# An antibody Fv against a bacterial YCII-related domain-containing protein

The starting design is an antibody Fv that sits across a helical stretch and neighbouring loops of a bacterial YCII-related domain-containing protein. All structures and outcomes here are predictions, with no measurements behind them.

Target: MFVLLLKFSDNKAQAVQFMDGHKAWIQRGLQDGIFLLIGSLQPNRGGGILAHNTTLSDLERRVRDDPFVAEKVVTAEILEITPTMADTRLEFLLG

Starting design: VH: QITLKESGPTLVKPTQTLTLTCTFSGFSHNEYTLQDSWIRQPPGKALEWLASIDHEDHKFYNPSLKSRLTVTKDTSKNQVVLTMTNMDPVDTATYYCARDRLSIEVYWGQGTLVTVSS VL: DIQMTQSPSSLSTSVGDRVTITCRASQDIDDVLAWYQQKPGKAPKLLIYDATKLQSGVASRFSGSGSGTDFTFTISSLQPEDVATYFCQQDRRYPQTFGQGTKLEIK

A model of the two together, with the target as the first chain:
């Protein structure tokens, strides 16, 4: 599984302009079954996404399609986690 | 143009509940990047952050005061409301609302002085 | 909580002088620091965001520098209208916290 961090950059003022495309990109990730959880990095530092059922290279390609990434509104960091222990509600991540 | 106006009582008695309303005027209040905050300033002292609410109704509170604070938002009225329970003379301060766009633009109301005395 | 400590607490100087105010954070805040000007009876006005970036419409005599824990605010040539209290603010971690302020006066 992956933690995707979309941190606001020096070009963050342009977020309003690209917001609709960014939201559509998020919905596609949810619809494709790749994004499990989307939230905000606090305090107001950008976005965070948990991704599953993908490879690193496929996720990197998907991330480049985000208008926020393409227009440098955010910078993307992908952290790969190999799950070893989980709460019963998240056991599907172990296997 | 965004303008902010705080409204509510200017004098409250100890133990009473304070309710303040911030009314926004201007274009586009539902923007994903906006966060609204309440901040107070006791006379001659530093500013103190109280609470914030974002465009998705996520609420954040100063931990030292969280049991006394409630922030709510009514986007149809362009209002953010702060409720603070059990007021004490040490809570005497000027109360500000502010609207923040990614720390690039911050708009402040003019502030309202709230005096807590018997 | 991240404590913000400003120095000096007050400063009296002459028109045209260079003014330097410092702010120290008790923990690393990267560059997530703002400088505000507040005149008596008025709300704070944002001058500098992200430690070094000048807000639109703010005069170029104002500047900020630093990262991590040590930050500096500079007025290159003091003007009469710059008489105010100046604050730093961090927004790196909740709760947001503010410096106690520096009162700037003209001799």
């Amino acid at each position: 599984m992956f933690v995707l961090l979309l941190k606001f950059s020096d070009n963050k003022a342009q977020a309003v302009q690209f917001m609709d495309g960014h939201k559509a990109w998020i919905q596609r990730g949810l619809q494709d079954g790749i994004f499990l959880l989307i939230g905000s990095l606090q305090p107001n530092r950008g976005g965070g996404i948990l991704a599953h059922n993908t490879t690193l290279s496929d996720l990197e390609r998907r991330v480049r399609d985000d208008p926020f990434v393409a227009e440098k509104v955010v910078t993307a960091e992908i952290l790969e986690i190999t799950p070893t222990m989980a709460d019963t509600r998240l056991e599907f991540l172990l296997g | 143009q965004i303008t902010l106006k705080e409204s509510g009582p200017t004098l409250v008695k100890p133990t009473q509940t304070l309710t303040l309303t911030c009314t926004f005027s201007g274009f586009s209040h539902n923007e994903y990047t906006l966060q609204d905050s309440w901040i107070r300033q006791p006379p001659g002292k530093a500013l103190e952050w109280l609470a914030s609410i974002d465009h998705e109704d996520h609420k954040f509170y100063n931990p030292s005061l969280k049991s006394r604070l409630t922030v709510t938002k009514d986007t149809s009225k362009n209002q953010v409301v702060l409720t603070m329970t059990n007021m004490d003379p040490v809570d005497t301060a000027t109360y500000y609302c502010a609207r923040d766009r990614l720390s690039i633009e911050v708009y402040w109301g003019q502030g309202t002085l709230v005096t807590v005395s018997s | 909580d991240i404590q913000m400590t400003q120095s000096p607490s007050s400063l009296s100087t002459s028109v045209g002088d260079r003014v330097t105010i410092t702010c120290r954070a008790s923990q690393d805040i990267d560059d997530v620091l703002a400088w505000y000007q507040q005149k008596p009876g008025k709300a704070p006005k944002l001058l500098i965001y992200d430690a070094t970036k000048l807000q639109s419409g703010v005069a170029s005599r104002f500047s900020g520098s630093g990262s991590g824990t040590d930050f500096t605010f500079t007025i290159s040539s003091l003007q009469p209208e710059d008489v105010a209290t100046y604050f730093c603010q961090q927004d790196r971690r909740y709760p947001q916290t503010f410096g106690q302020g520096t009162k700037l006066e003209i001799k």

H: and L: mark the binder's heavy and light chains, and unprefixed residues belong to the target. Numbering is sequential along each chain.

H:Tyr32 rests on Met19 and Lys23. H:Leu102 lies against Phe8 and Lys12, with a backbone hydrogen bond to the latter, while H:Ile104 meets Lys12 and Ala13. Salt bridges join L:Asp50 to Lys12 and L:Lys53 to Asp10. H:Phe60 leans on Gln42, L:Tyr94 hydrogen-bonds to Gln42 and touches Pro43, and L:Val32 meets Arg45.

## 1. L:V32G

Q: L:Val32 rests against Arg45. Does L:V32G make this a better predicted binder?

A: Yes, it does, and this mutant becomes the current lead. Glycine hardly reaches Arg45, but L:Asp91 gains a salt bridge and a backbone hydrogen bond to it. Removing valine probably makes room for that pairing, although Arg45 now also lies near the positive L:Arg92.

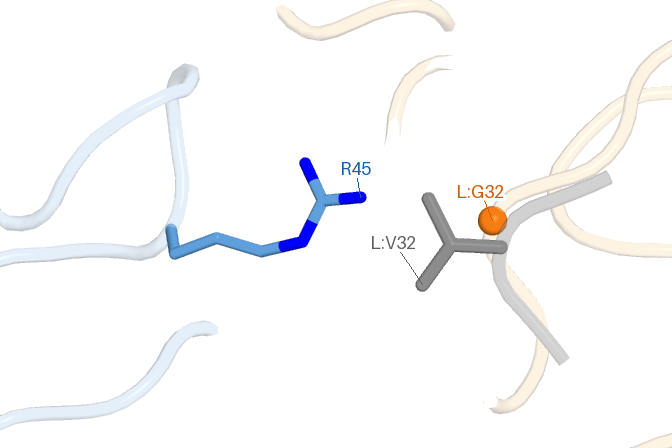
L:V32G beside Arg45, with the old side chain gray, the new one orange and target residues blue. In every panel, a dashed line is a polar contact in that particular model; only those that persist from model to model count as bonds in the text.

## 2. H:T33L + H:H55Y

Q: H:Thr33 touches Val16, while H:His55 has no steady partner. Is H:T33L + H:H55Y likely to strengthen binding?

A: Yes, binding is predicted to strengthen, and both swaps join the current lead. H:Leu33 reaches Phe8 and Met19, and H:Tyr55 grazes Met19. H:Tyr32 and H:Arg101 settle on Val16, and H:Tyr32 hydrogen-bonds to Asp20. Better coverage of this hydrophobic patch may explain the gain, though neither swap is tested alone.

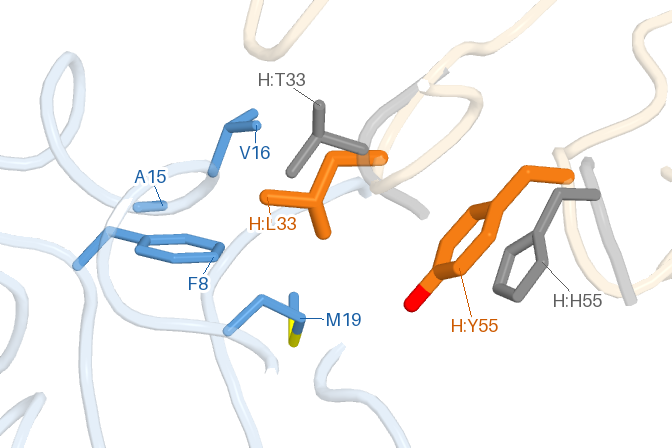
H:T33L + H:H55Y with Phe8, Ala15, Val16 and Met19.

## 3. H:L102V

Q: H:Leu102 contacts Phe8 and Lys12. Could H:L102V cost the binder some grip?

A: No, the modelled grip stays about as before, and the current lead keeps leucine. Valine preserves both contacts and the backbone hydrogen bond, so a shorter hydrophobic side chain seems sufficient.

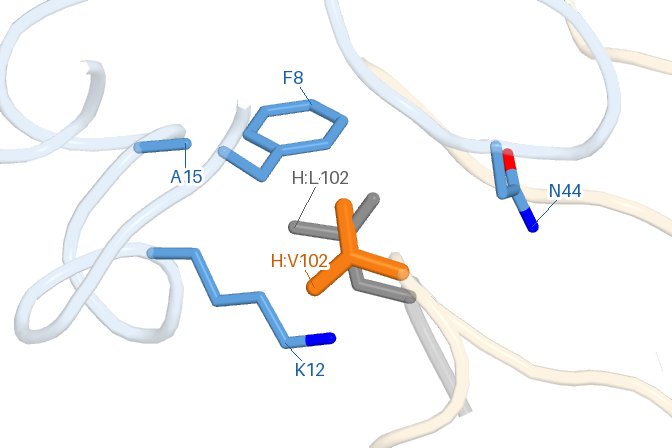
H:L102V with Phe8, Lys12, Ala15 and Asn44.

## 4. H:Q35Y + L:Y94F

Q: H:Gln35 skims Asn44, while L:Tyr94 lies against Gln42 and Pro43, hydrogen-bonding to the former. Does H:Q35Y + L:Y94F make a better binder?

A: No, it is predicted to be much the same, and neither swap is kept. H:Tyr35 meets Asn44 and hydrogen-bonds to Gln42. L:Phe94 retains the packing but lacks a hydroxyl, so one hydrogen bond may simply replace another.

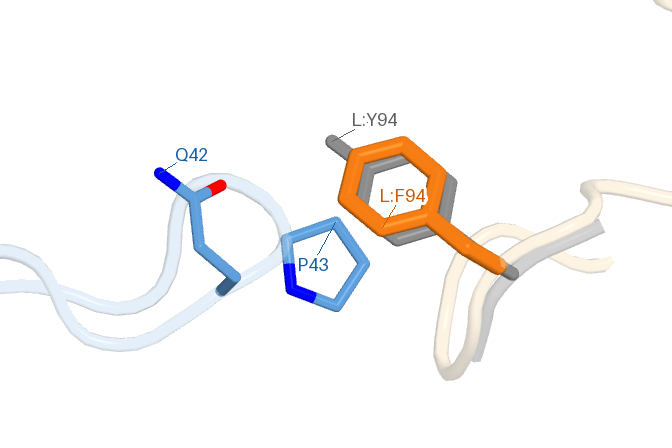
L:Y94F beside Gln42 and Pro43.

## 5. H:L33Y + L:Y94K

Q: H:Leu33 touches Phe8 and Met19, and L:Tyr94 engages Gln42 and Pro43. Is H:L33Y + L:Y94K likely to strengthen binding?

A: No, it is expected to weaken it, so the current lead stands. H:Tyr33 adds Ala15 to its contacts, and H:Ser103 hydrogen-bonds to Asn44, but L:Lys94 only brushes Gln42. Losing the ring against this loop is a plausible cause, though either swap could contribute.

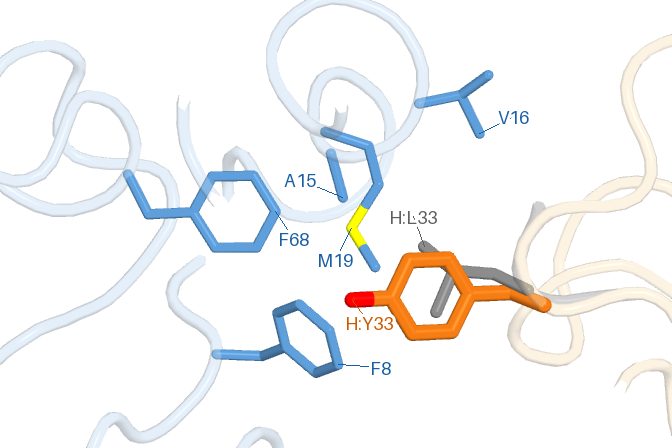
H:L33Y with Phe8, Ala15, Val16, Met19 and Phe68.

## 6. H:L33F + L:R92N

Q: H:Leu33 sits on Phe8 and Met19, and L:Arg92 lies near the like-charged Arg45. Could H:L33F + L:R92N loosen the grip?

A: No, the computed grip is about the same, and neither swap is kept. H:Phe33 additionally reaches Ala15 and Phe68, and L:Asn92 skims Pro43 and Arg45. H:Leu102 loses its packing against Lys12, perhaps offsetting any gain.

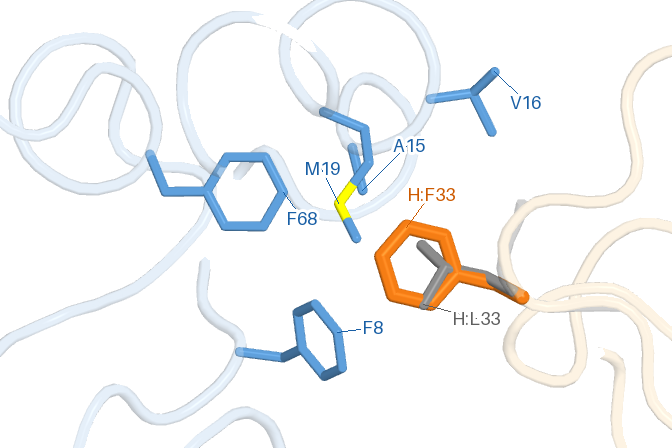
H:L33F with Phe8, Ala15, Val16, Met19 and Phe68.

## 7. H:E56V + L:G32E

Q: H:Glu56 grazes Ser40, as L:Gly32 does Arg45. Does H:E56V + L:G32E improve the binder?

A: No, it gives a worse predicted binder and is set aside. Neither new residue holds a steady target contact, so glutamate gains no salt bridge with Arg45. It may crowd the space glycine leaves open, but the contacts do not establish a cause.

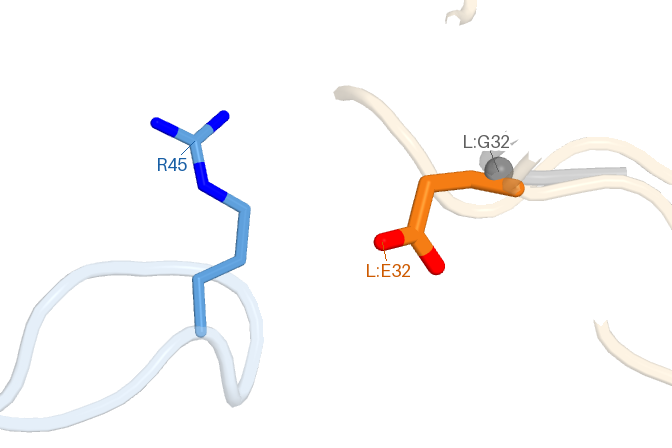
L:G32E with Arg45.

## 8. L:R92G

Q: L:Arg92 holds a positive charge close to Arg45. Is L:R92G likely to strengthen binding?

A: No, the prediction is roughly neutral, and arginine stays. L:Gly92 lightly touches Pro43 and Arg45, while L:Tyr94 loses its hydrogen bond to Gln42. Any relief from repulsion may be small or cancelled by that loss.

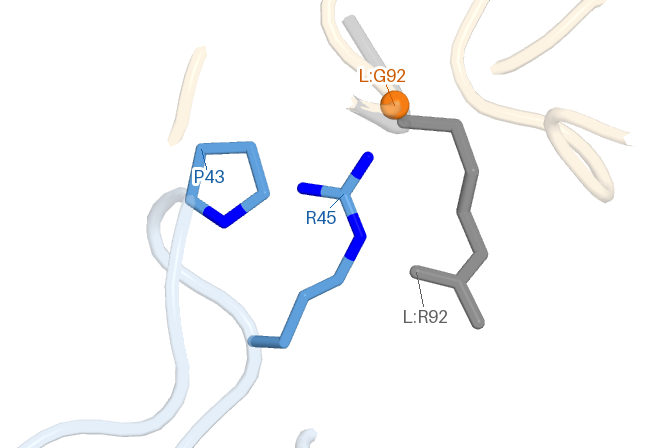
L:R92G beside Pro43 and Arg45.

## 9. H:D100K

Q: H:Asp100 only just reaches Asn44. Could H:D100K cost some grip?

A: No, the predicted grip holds about level, and the current lead is unchanged. Lysine likewise skims Asn44. Lys12 gains a hydrogen bond with H:Ser103 and loses the one with H:Leu102, apparently an even trade.

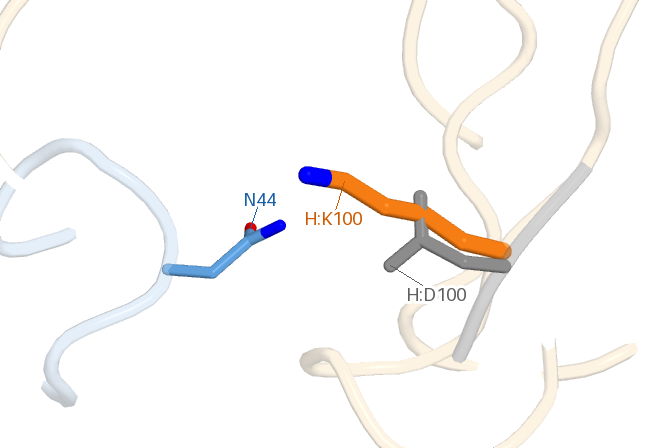
H:D100K beside Asn44.

## 10. L:R92N

Q: L:Arg92 still sits near Arg45. Does L:R92N alone make a better binder?

A: No, modelled binding is little different, and the swap is dropped. Asparagine brushes Pro43 and Arg45. Removing the charge again brings no gain, suggesting that the repulsion costs little.

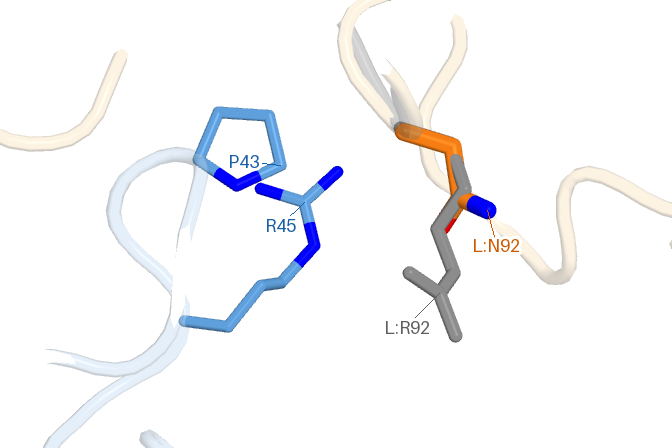
L:R92N beside Pro43 and Arg45.

## 11. L:Y94W + L:Q96F

Q: L:Tyr94 engages Gln42 and Pro43, while L:Gln96 makes no lasting target contact. Is L:Y94W + L:Q96F likely to strengthen binding?

A: Yes, stronger binding is predicted, and this mutant becomes the current lead. L:Trp94 keeps a hydrogen bond to Gln42, and both new side chains press against Pro43. Aromatic faces pack well against proline, which may explain the pair's benefit.

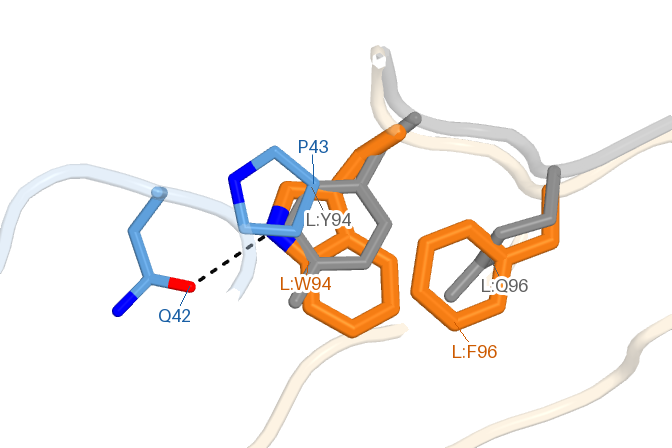
L:Y94W + L:Q96F with Gln42 and Pro43.

## 12. H:Y32D + L:R92G

Q: H:Tyr32 spans Val16, Met19, Asp20 and Lys23, hydrogen-bonding to Asp20, and L:Arg92 neighbours Arg45. Could H:Y32D + L:R92G weaken the grip?

A: No, the expected grip is much as before, and neither swap is kept. H:Asp32 retains Met19 and forms a salt bridge with Lys23, while L:Gly92 grazes Pro43 and Arg45. The bridge may compensate for lost packing and for the nearby negative Asp20.

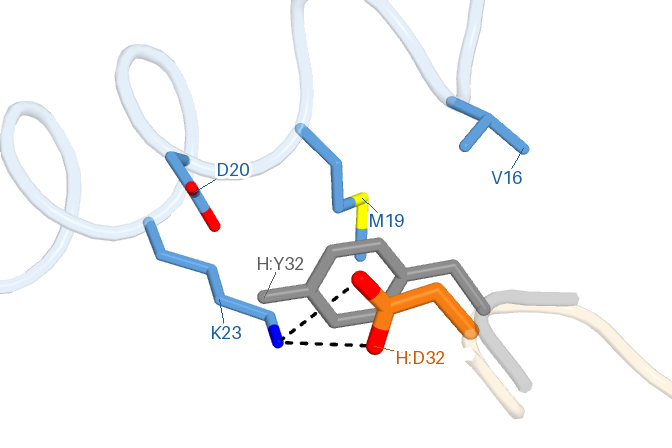
H:Y32D with Val16, Met19, Asp20 and Lys23.

## 13. H:L102A + L:D50R

Q: H:Leu102 touches Phe8, Lys12 and Asn44, and L:Asp50 pairs with Lys12. Does H:L102A + L:D50R make a better binder?

A: No, a far worse one is predicted, so the current lead stands. H:Ala102 keeps only its Lys12 contacts, and L:Arg50 pairs with Asp10 instead of Lys12. H:Ser103 gains a hydrogen bond to Asn44, while H:Tyr32 loses packing against Asp20. Uncovering Phe8 and reversing the charge near Lys12 could both contribute.

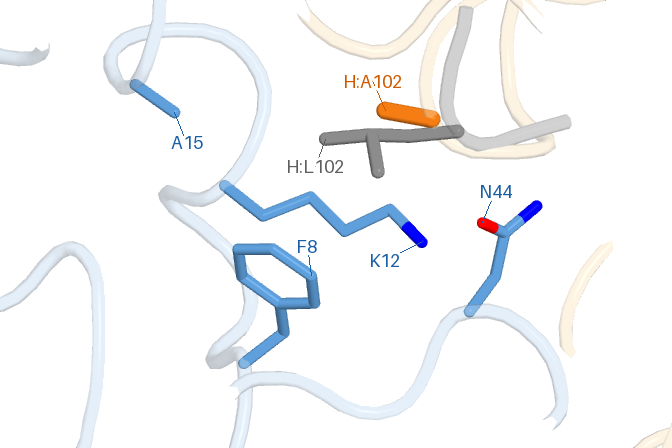
H:L102A with Phe8, Lys12, Ala15 and Asn44.

## 14. H:Y55F

Q: H:Tyr55 makes glancing contact with Met19. Is H:Y55F likely to strengthen binding?

A: No, the computed effect is about neutral, and tyrosine stays. Phenylalanine has no steady target partner, so the hydroxyl and the faint contact appear dispensable.

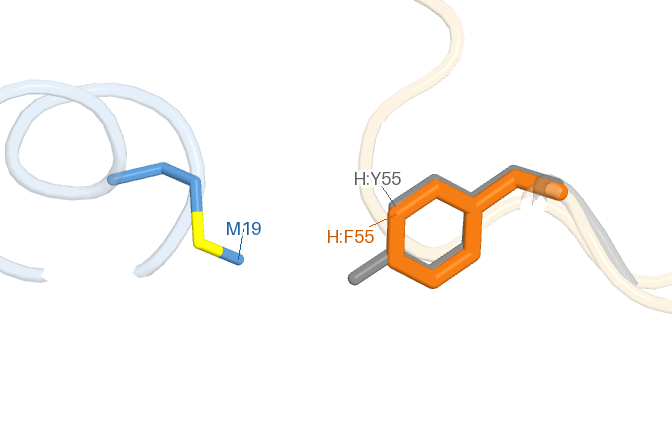
H:Y55F with Met19.

## 15. H:F60T + H:I104R

Q: H:Phe60 rests on Gln42, and H:Ile104 on Lys12 and Ala13. Could H:F60T + H:I104R cost the binder some grip?

A: Yes, the predicted grip loosens greatly, and neither swap is kept. The mutant cannot be placed reliably on the target, so its contacts are unknown. Removing a ring from Gln42 or putting a positive charge beside Lys12 might be responsible.

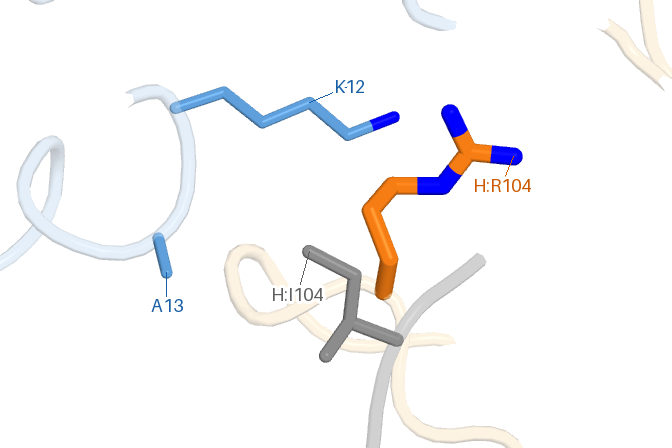
H:I104R near Lys12 and Ala13, with the mutant laid onto the current lead's pose.

## The final design and what the target wants

Mutant 11 is the best overall, with a confidently modelled interface and far better predicted binding than the start. It carries H:T33L + H:H55Y + L:V32G + L:Y94W + L:Q96F.

Final design: VH: QITLKESGPTLVKPTQTLTLTCTFSGFSHNEYLLQDSWIRQPPGKALEWLASIDYEDHKFYNPSLKSRLTVTKDTSKNQVVLTMTNMDPVDTATYYCARDRLSIEVYWGQGTLVTVSS VL: DIQMTQSPSSLSTSVGDRVTITCRASQDIDDGLAWYQQKPGKAPKLLIYDATKLQSGVASRFSGSGSGTDFTFTISSLQPEDVATYFCQQDRRWPFTFGQGTKLEIK

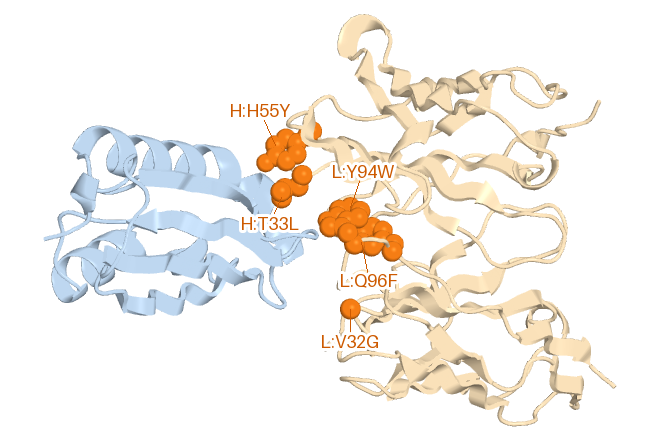
The whole final complex, with the target pale blue, the binder pale orange and side chains that differ from the start as orange spheres.

The predictions favor hydrophobic cover over Phe8 and the adjacent helix: leucine at H:33, leucine or valine at H:102, and isoleucine retained at H:104. H:Tyr32 spans that helix, though aspartate appears tolerated. L:Asp50 and L:Lys53 supply complementary charges for Lys12 and Asp10.

Around Gln42 and Pro43, they favor the aromatic set of H:Phe60, L:Trp94 and L:Phe96. At Arg45, they favor glycine at L:32, which seems to let L:Asp91 form its salt bridge. Changing the charge at L:92 or H:100 offers no predicted gain.

The warnings all come from paired swaps, so individual blame is uncertain. The predictions argue against stripping rings from the Gln42 loop, putting glutamate at L:32, trimming H:102 to alanine, and bringing positive charge toward Lys12 through L:50 or H:104.